# Antibody Fv variants against a bacterial YwqK family antitoxin

Target, a bacterial toxin-antitoxin system YwqK family antitoxin: MKNICVIFIIFLVTSCNEKESQLTGKADVKSIDNDVKKYVPKVGAVNASTMDLNPEGLFCLKGSDIPYTGKTFSLWPNGNIEAEGNMKNGRPDGLVSMWYETGEKAGEGAYKNNQRDGLVIEWHKNGQKKMEQMFKDGKLLSEKFWNNKGESVQNYDETEK

Starting Fv, numbered sequentially along each chain: VH: EVQLVESGAEVKKPGSSVKVSCKASGYTFNNHVMHWVRQAPGQGLEWMGGIVPIRGTAYYAQKFQGRVTITADESTSTAYMELSSLRSEDTAVYYCAREYYRSPFGMDVWGQGTTVTVSS VL: QSALTQPASVSGSLGQSVTISCTGTSSDVGNYQYFSWYQQHPGKAPNLMIYEDDRLSGVSNRFSGSKSGNTASLTISGLQAEDEADYYCSSGNSKYQLVFGGGTKLTVL

Folding the sequences together gives this model.
Amino acid sequence: MKNICVIFIIFLVTSCNEKESQLTGKADVKSIDNDVKKYVPKVGAVNASTMDLNPEGLFCLKGSDIPYTGKTFSLWPNGNIEAEGNMKNGRPDGLVSMWYETGEKAGEGAYKNNQRDGLVIEWHKNGQKKMEQMFKDGKLLSEKFWNNKGESVQNYDETEK
Amino acid sequence: EVQLVESGAEVKKPGSSVKVSCKASGYTFNNHVMHWVRQAPGQGLEWMGGIVPIRGTAYYAQKFQGRVTITADESTSTAYMELSSLRSEDTAVYYCAREYYRSPFGMDVWGQGTTVTVSS
Amino acid sequence: QSALTQPASVSGSLGQSVTISCTGTSSDVGNYQYFSWYQQHPGKAPNLMIYEDDRLSGVSNRFSGSKSGNTASLTISGLQAEDEADYYCSSGNSKYQLVFGGGTKLTVL
């Protein structure tokens, strides 16, 4: 299962086969309250938690070895949107967006050729920018950090102080 | 300062259990996966599992499935690893380690290690 | 046996360069992702040096990482005595399994 705090890659990589391998006795049953509003997926989007990996490690629809191309999403246990993304041939490609469990936008960025490319932004729950990174062909070129008061800080850990 | 402080050394008999604690400070506990890694004397590093505190979900290395339980207490910023049915080959140093914000599975902050000795 | 293979030892002279390899197999765990490198001195916890191709902040630019296919490489240039240590690679897969390589002992001559 993935950590929301910074790593967009994790949401796409970490959703597959949690149910397949073992429910570790940690059926942490903060079950989604069925009476709360549920996220409505975009047309054709696939819940990443229902996907499998083929032998090459590429994401596929359940029961298929053919790499998936299309939209994906994942949900917090409470049914709120956790992430939306796009896949090409079983790998992340295009825009990825993430939200806090309470519904606020948490981050966004993009993949090109299975690598980070372009601007990556993360926000605090209060809407202030938390982190901004620039990538080119998977390589980090620059990054900036802010605390929840909007003040520039030196590193990621200081964003929470 | 970001720190992980583990509980003290333990001496255990075969067949018993051990529970190691890892108290985090200096960062937001819920924002990072916490991993557990052990190292037997003279041996390499061995991943045991990890926990995603905000989801409450733990993941285990296949080798330890059924013997290890990893939990977290958000209110105290403390992770726990319990290993049951101890054997002599479980003698090792047990580390907790925080996952780095820029890298899945990369561990940028480590505890000091807890020595667990299993002997009759 | 680990799914990540490292040489058991490497050596180099002061001021020279060495490269440590870490090779995964596709048969055990699907596609390897997110290679990392750790340095461990005797009696100490490991220290993260490299994640993917990037250095952790504060790590000397004498350390560099690269990846090609299922092989990651750590290169240490300008060898210094304090570089003598054990080095581990790690990688995770899409099934939430993390593995370490067997470790490489670097001896500085």

All structures and binding outcomes here were predicted computationally, not measured.

## Trial 1: heavy-chain V33A and light-chain K95Y

The variant with heavy-chain V33A and light-chain K95Y was predicted to bind the target better than the starting design. It became the reference, the best design so far and the base for further replacements.

In CDR-L3, light-chain Lys95 had rested against target Leu53, whereas tyrosine also reached target Lys2 and Ile4. Heavy-chain position 33, in CDR-H1, made no consistent contact as valine or alanine. The Fv shifted, bringing heavy-chain Tyr59 onto target Cys5 and Cys16 and heavy-chain Phe105 onto target Ile7, while heavy-chain Pro104 left target Ile10. An aromatic ring plausibly suited the nonpolar surface, but the two replacements were not tested separately.

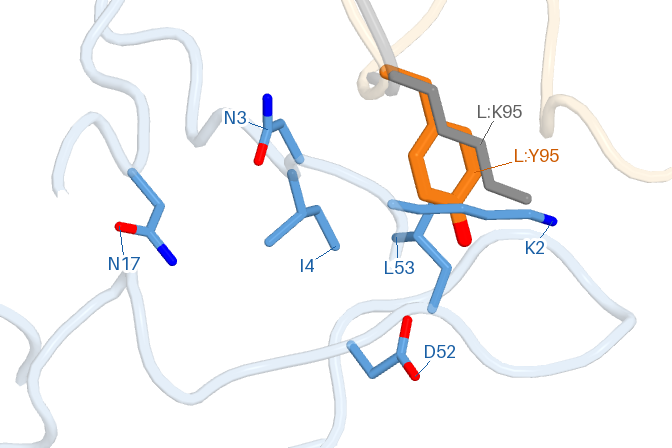
Light-chain K95Y, with the old side chain in gray, the new one in orange, and target residues including Lys2, Ile4 and Leu53 in blue. Dashes in these pictures mark polar contacts in a single prediction; the text goes by what most predictions agree on, which may be fewer bonds.

## Trial 2: heavy-chain Y101M and light-chain S94I

Heavy-chain Y101M with light-chain S94I sent predicted binding far below that of the reference, and neither was kept.

Heavy-chain Tyr101, in CDR-H3, had lain against target Met131, Phe145 and Tyr156 and hydrogen-bonded to target Glu143. Light-chain Ser94, in CDR-L3, had touched target Phe59 and shared a backbone hydrogen bond with target Cys5. The variant could not be placed reliably on the target. Methionine lacks both the ring and the hydroxyl of tyrosine, a plausible cause, though the bulkier isoleucine may also have disturbed the backbone pairing.

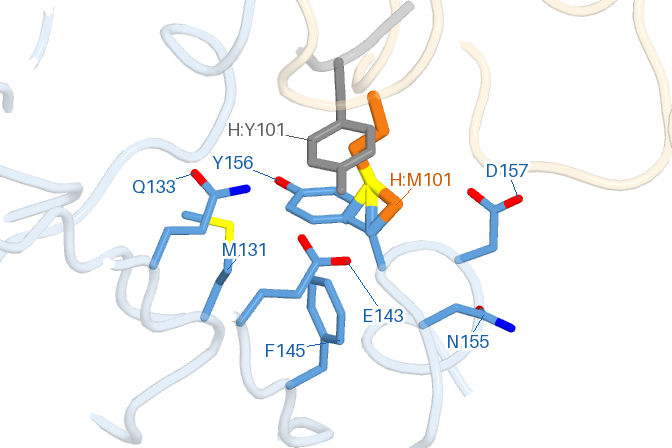
Heavy-chain Y101M with target Met131, Glu143, Phe145 and Tyr156.

## Trial 3: heavy-chain I54V and E99H

Predicted binding worsened with heavy-chain I54V and E99H, so the reference stood.

In CDR-H2, heavy-chain Ile54 had leaned on target Trp76, a contact that valine, one carbon shorter, did not hold. In CDR-H3, heavy-chain Glu99 had only grazed target Leu12, and histidine found no regular partner. As the Fv moved, heavy-chain Asn31 met target Tyr156 and heavy-chain His32 hydrogen-bonded to target Asp157, but heavy-chain Val2 and Tyr59 lost their packing. The gains apparently did not cover the losses.

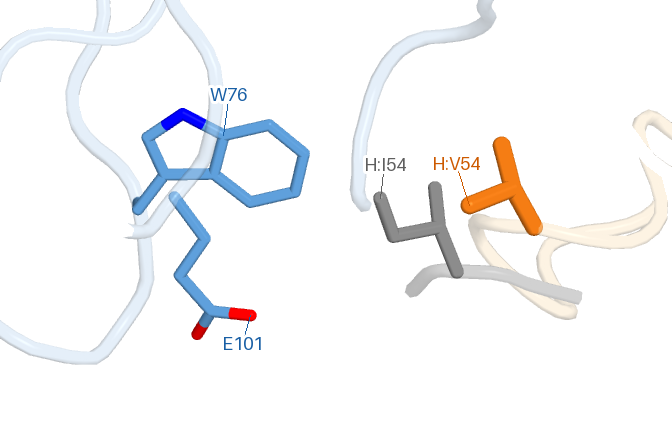
Heavy-chain I54V with target Trp76 and Glu101.

## Trial 4: heavy-chain Y27T, Y59W and F105K, and light-chain G30N

With heavy-chain Y27T, Y59W and F105K plus light-chain G30N, the Fv was predicted to bind far less tightly. The set was dropped.

Heavy-chain Tyr59 (CDR-H2) had covered target Cys5 and Cys16, and heavy-chain Phe105 (CDR-H3) had met target Ile7. Heavy-chain Tyr27 (CDR-H1) had scarcely reached the target, and light-chain Gly30 (CDR-L1) had no lasting contact. No dependable complex emerged. A charged lysine would be a poor partner for target Ile7, but any of these replacements could have contributed.

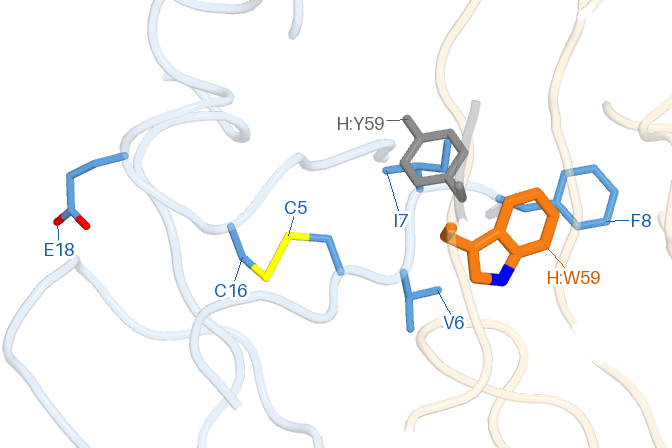
Heavy-chain Y59W with target Cys5, Ile7 and Cys16.

## Trial 5: light-chain Y95L

The light-chain Y95L variant was predicted to bind worse than the reference and was set aside.

Leucine kept target Leu53 but gave up target Lys2 and Ile4. The Fv shifted, and heavy-chain Tyr59, Pro104 and Phe105 parted from target Cys16, Ile9 and Ile7, respectively. In this background, nonpolar character alone seemed insufficient, and tyrosine's reach or hydroxyl probably helped.

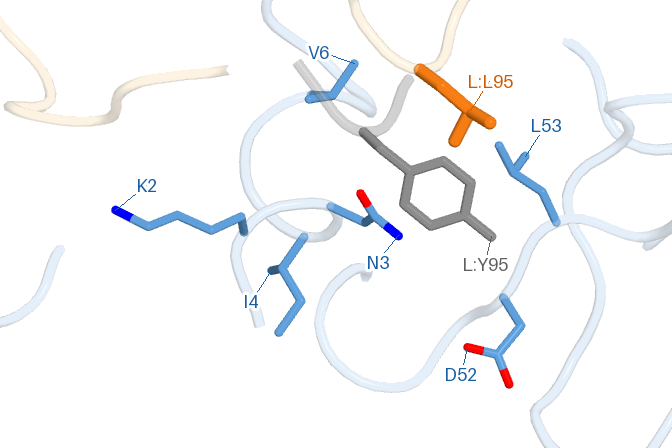
Light-chain Y95L with target Lys2, Ile4 and Leu53.

## Trial 6: light-chain D28S

Light-chain D28S brought predicted binding down relative to the reference and was not kept.

Light-chain Asp28, in CDR-L1, had hydrogen-bonded through its backbone to target Lys2, while serine held no contact. In the shifted complex, heavy-chain Tyr59 lost target Cys5 and light-chain Tyr95 lost target Ile4. Since serine offers the same backbone groups, aspartate may have acted indirectly, through loop shape or attraction to the lysine.

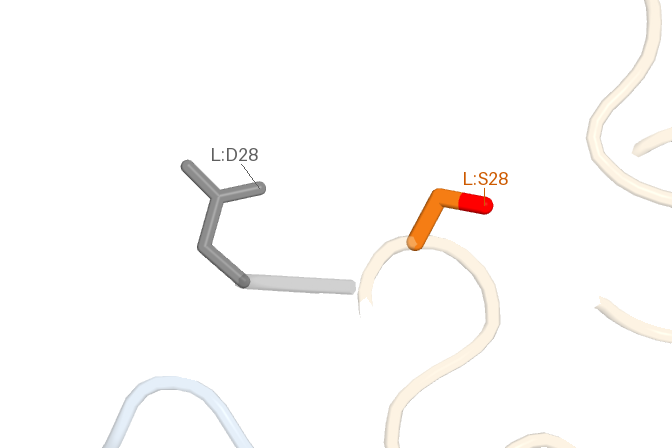
Light-chain D28S, with the old Fv overlaid on the new placement and no target residue near enough to draw.

## Trial 7: heavy-chain R55T

Computed binding worsened sharply with heavy-chain R55T, leaving the reference unchanged.

Heavy-chain Arg55, in CDR-H2, had lain against target Trp76 and formed a salt bridge with target Glu82, on a strand. The variant had no credible bound arrangement. Threonine is short and neutral, so it probably could supply neither the packing nor the charge pairing.

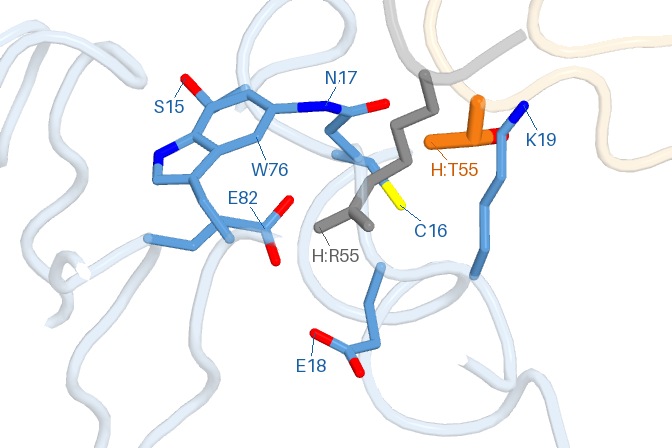
Heavy-chain R55T with target Ser15, Trp76 and Glu82.

## Trial 8: heavy-chain P104H

With heavy-chain P104H, the Fv was expected to bind less tightly, and proline stayed.

Heavy-chain Pro104, in CDR-H3, had touched target Ile9. Histidine kept that contact and hydrogen-bonded to the same residue's backbone. The repositioned Fv also gained hydrogen bonds to target Gln133, Arg116 and Asn114. However, heavy-chain Thr28 left target Glu160, heavy-chain Arg55 left target Trp76, and light-chain Tyr34 left target Ile9. Interface hydrogen bonds replace bonds to water, so they may not have repaid the lost packing or proline's rigidity.

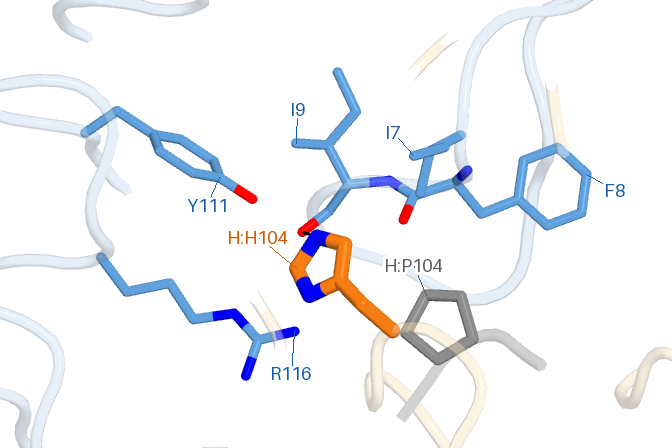
Heavy-chain P104H with target Ile9, Tyr111 and Arg116.

## Trial 9: heavy-chain R98K

The heavy-chain R98K variant was predicted to bind far worse and was discarded.

At the base of CDR-H3, heavy-chain Arg98 had formed a salt bridge with Asp157 on a target helix. With lysine, the placement of the Fv was uncertain. The charge was conserved, which suggested that arginine's longer reach or its flat, hydrogen-bonding guanidinium group mattered.

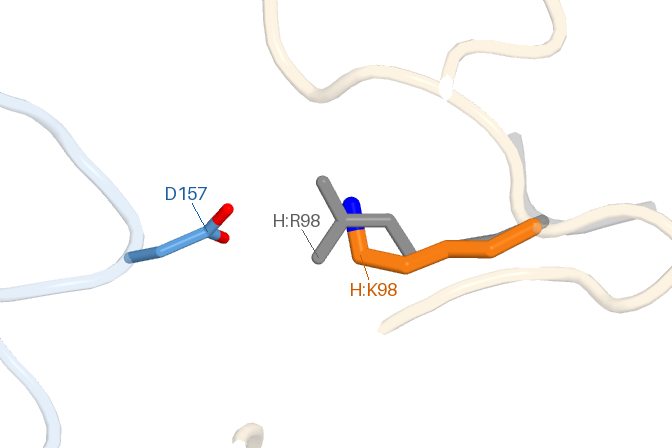
Heavy-chain R98K with target Asp157.

## Trial 10: heavy-chain P104S and light-chain Y95F

Heavy-chain P104S with light-chain Y95F lowered predicted binding, and the reference remained.

Heavy-chain Ser104 traded proline's contact with target Ile9 for a hydrogen bond to target Arg116. Light-chain Phe95, like leucine earlier, retained only target Leu53. The Fv shifted and light-chain Glu52 formed a salt bridge with target Arg116, but heavy-chain Tyr59 and light-chain Ser94 lost target Cys5, and heavy-chain Phe105 lost target Ile7. Either a looser CDR-H3 or the missing tyrosine hydroxyl could have been responsible.

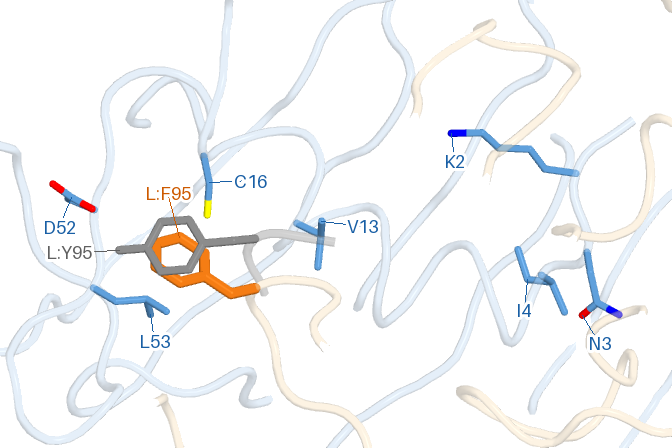
Light-chain Y95F with target Lys2, Ile4 and Leu53.

## Trial 11: heavy-chain I54K, R55Q, Y59R and R102H

Modelled binding worsened greatly with heavy-chain I54K, R55Q, Y59R and R102H. None was carried forward.

The original CDR-H2 residues had between them engaged target Trp76, Glu82, Cys5 and Cys16, while heavy-chain Arg102, in CDR-H3, had rested on target Leu140. No trustworthy complex was obtained. Removing the charge at heavy-chain position 55 echoed trial 7, although its share of the loss could not be isolated.

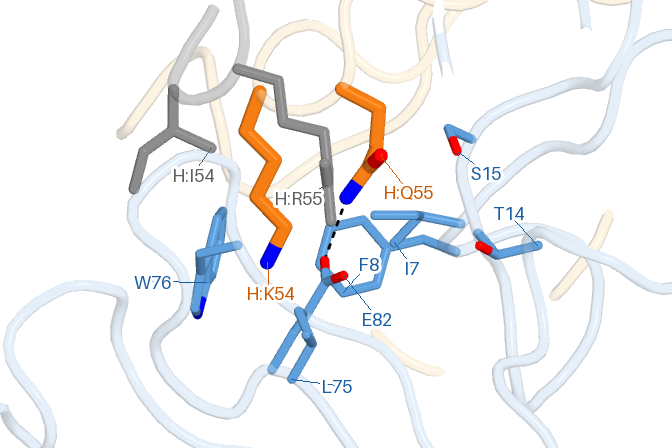
Heavy-chain R55Q and I54K with target Leu75, Trp76 and Glu82.

## Trial 12: heavy-chain H32R

With heavy-chain H32R, the Fv was predicted to bind far more tightly, and this variant became the reference.

In CDR-H1, heavy-chain His32 had only brushed target Tyr156, Asp157 and Glu160. Arginine formed a salt bridge with target Asp157, already the partner of heavy-chain Arg98. Light-chain Ser94 and Tyr96 gained packing against target Leu53 and Ile7, respectively.

There were costs: heavy-chain Asp108 came near the like-charged target Asp157, heavy-chain Thr28 and Asn31 lost target Glu160, and light-chain Ser94 lost its backbone bond to target Cys5. A long, reliably positive side chain beside the acidic helix probably outweighed these.

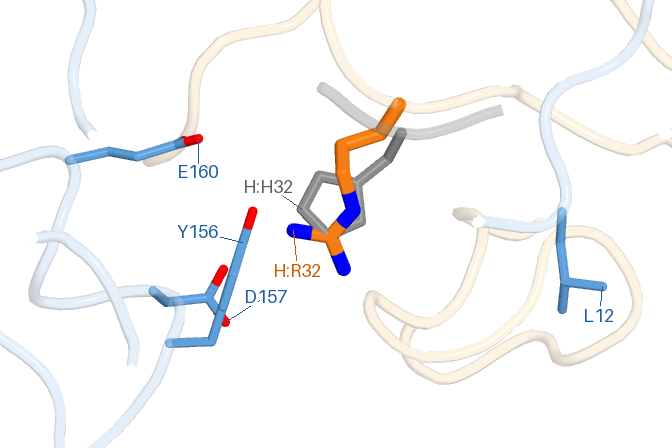
Heavy-chain H32R with target Tyr156, Asp157 and Glu160.

## Trial 13: heavy-chain S103G and light-chain Y95K

The variant with heavy-chain S103G and light-chain Y95K was predicted to bind about as well as the reference, which was retained.

Heavy-chain Ser103, in CDR-H3, had skimmed target Leu12, and glycine made no regular contact. Light-chain Tyr95 had contacted target Ile4 and Leu53 and hydrogen-bonded to the latter's backbone, whereas lysine hardly reached that leucine. The Fv shifted, and heavy-chain Pro104 and light-chain Ser94 lost packing. In exchange, heavy-chain Arg102 gained a salt bridge with target Glu143 and a backbone hydrogen bond to target Arg116, and light-chain Tyr96 settled on target Leu53. These gains may have made light-chain Tyr95 dispensable here.

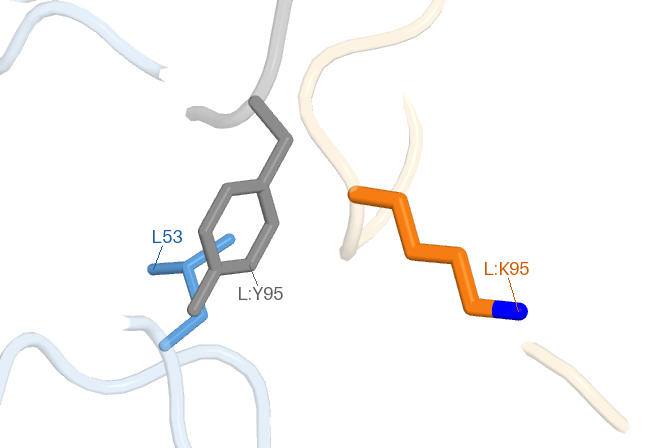
Light-chain Y95K with target Leu53, the old Fv overlaid on the new placement.

## Trial 14: light-chain Y95K, Y96W, Q97E and L98I

Light-chain Y95K, Y96W, Q97E and L98I together raised predicted binding above that of the reference, and all were kept.

In CDR-L3, light-chain Lys95 again made only glancing contact with target Leu53. Light-chain Tyr96 had met target Ile7 and Thr14, whereas tryptophan, in a shifted complex, lay against target Ile9, Leu53 and Phe59. Light-chain positions 97 and 98 had no persistent contacts before or after. Heavy-chain Pro104 left target Leu12, and light-chain Ser94 left target Leu53. A broad indole ring on a nonpolar patch was a plausible source of the gain, but no variant tested it alone.

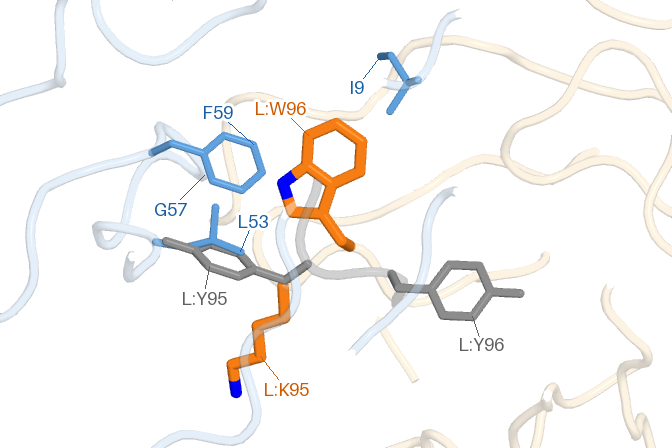
Light-chain Y96W and Y95K with target Ile9, Leu53 and Phe59, the old Fv overlaid on the new placement.

## The best design

The trial 14 variant ranked highest, with a confidently modelled interface and far better predicted binding than the start. It carried heavy-chain H32R and V33A and light-chain Y96W, Q97E and L98I, with light-chain position 95 back at lysine.

Final Fv: VH: EVQLVESGAEVKKPGSSVKVSCKASGYTFNNRAMHWVRQAPGQGLEWMGGIVPIRGTAYYAQKFQGRVTITADESTSTAYMELSSLRSEDTAVYYCAREYYRSPFGMDVWGQGTTVTVSS VL: QSALTQPASVSGSLGQSVTISCTGTSSDVGNYQYFSWYQQHPGKAPNLMIYEDDRLSGVSNRFSGSKSGNTASLTISGLQAEDEADYYCSSGNSKWEIVFGGGTKLTVL

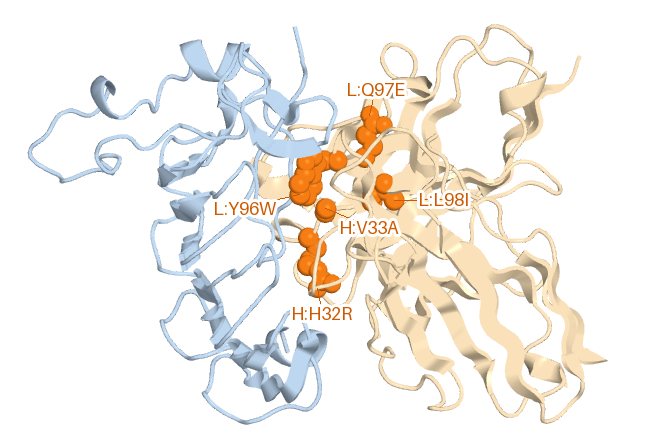
The final complex, with the target in pale blue, the Fv in pale orange, and side chains differing from the start as orange spheres.

## What the predictions favored

The clearest preference was for arginine facing the target's acidic residues: heavy-chain Arg32 and Arg98 at target Asp157, and heavy-chain Arg55 at target Glu82 and Trp76. Each was supported by a single replacement.

The predictions also favored aromatic side chains on nonpolar patches, though this evidence came from combined replacements. Heavy-chain Tyr101 covered target Met131, Phe145 and Tyr156 while hydrogen-bonding to target Glu143, and light-chain Trp96 covered target Ile9, Leu53 and Phe59. Heavy-chain Ile54 and Pro104 added compact nonpolar contacts with target Trp76 and Ile9. At light-chain position 95, tyrosine outranked leucine, but lysine was tolerated in later variants where the neighboring aromatic residue took over target Leu53.

The predictions argued against shortening or neutralizing the key arginines, even with lysine at heavy-chain position 98, and against exchanging heavy-chain Pro104 for histidine or serine, whose added hydrogen bonds came with lost packing.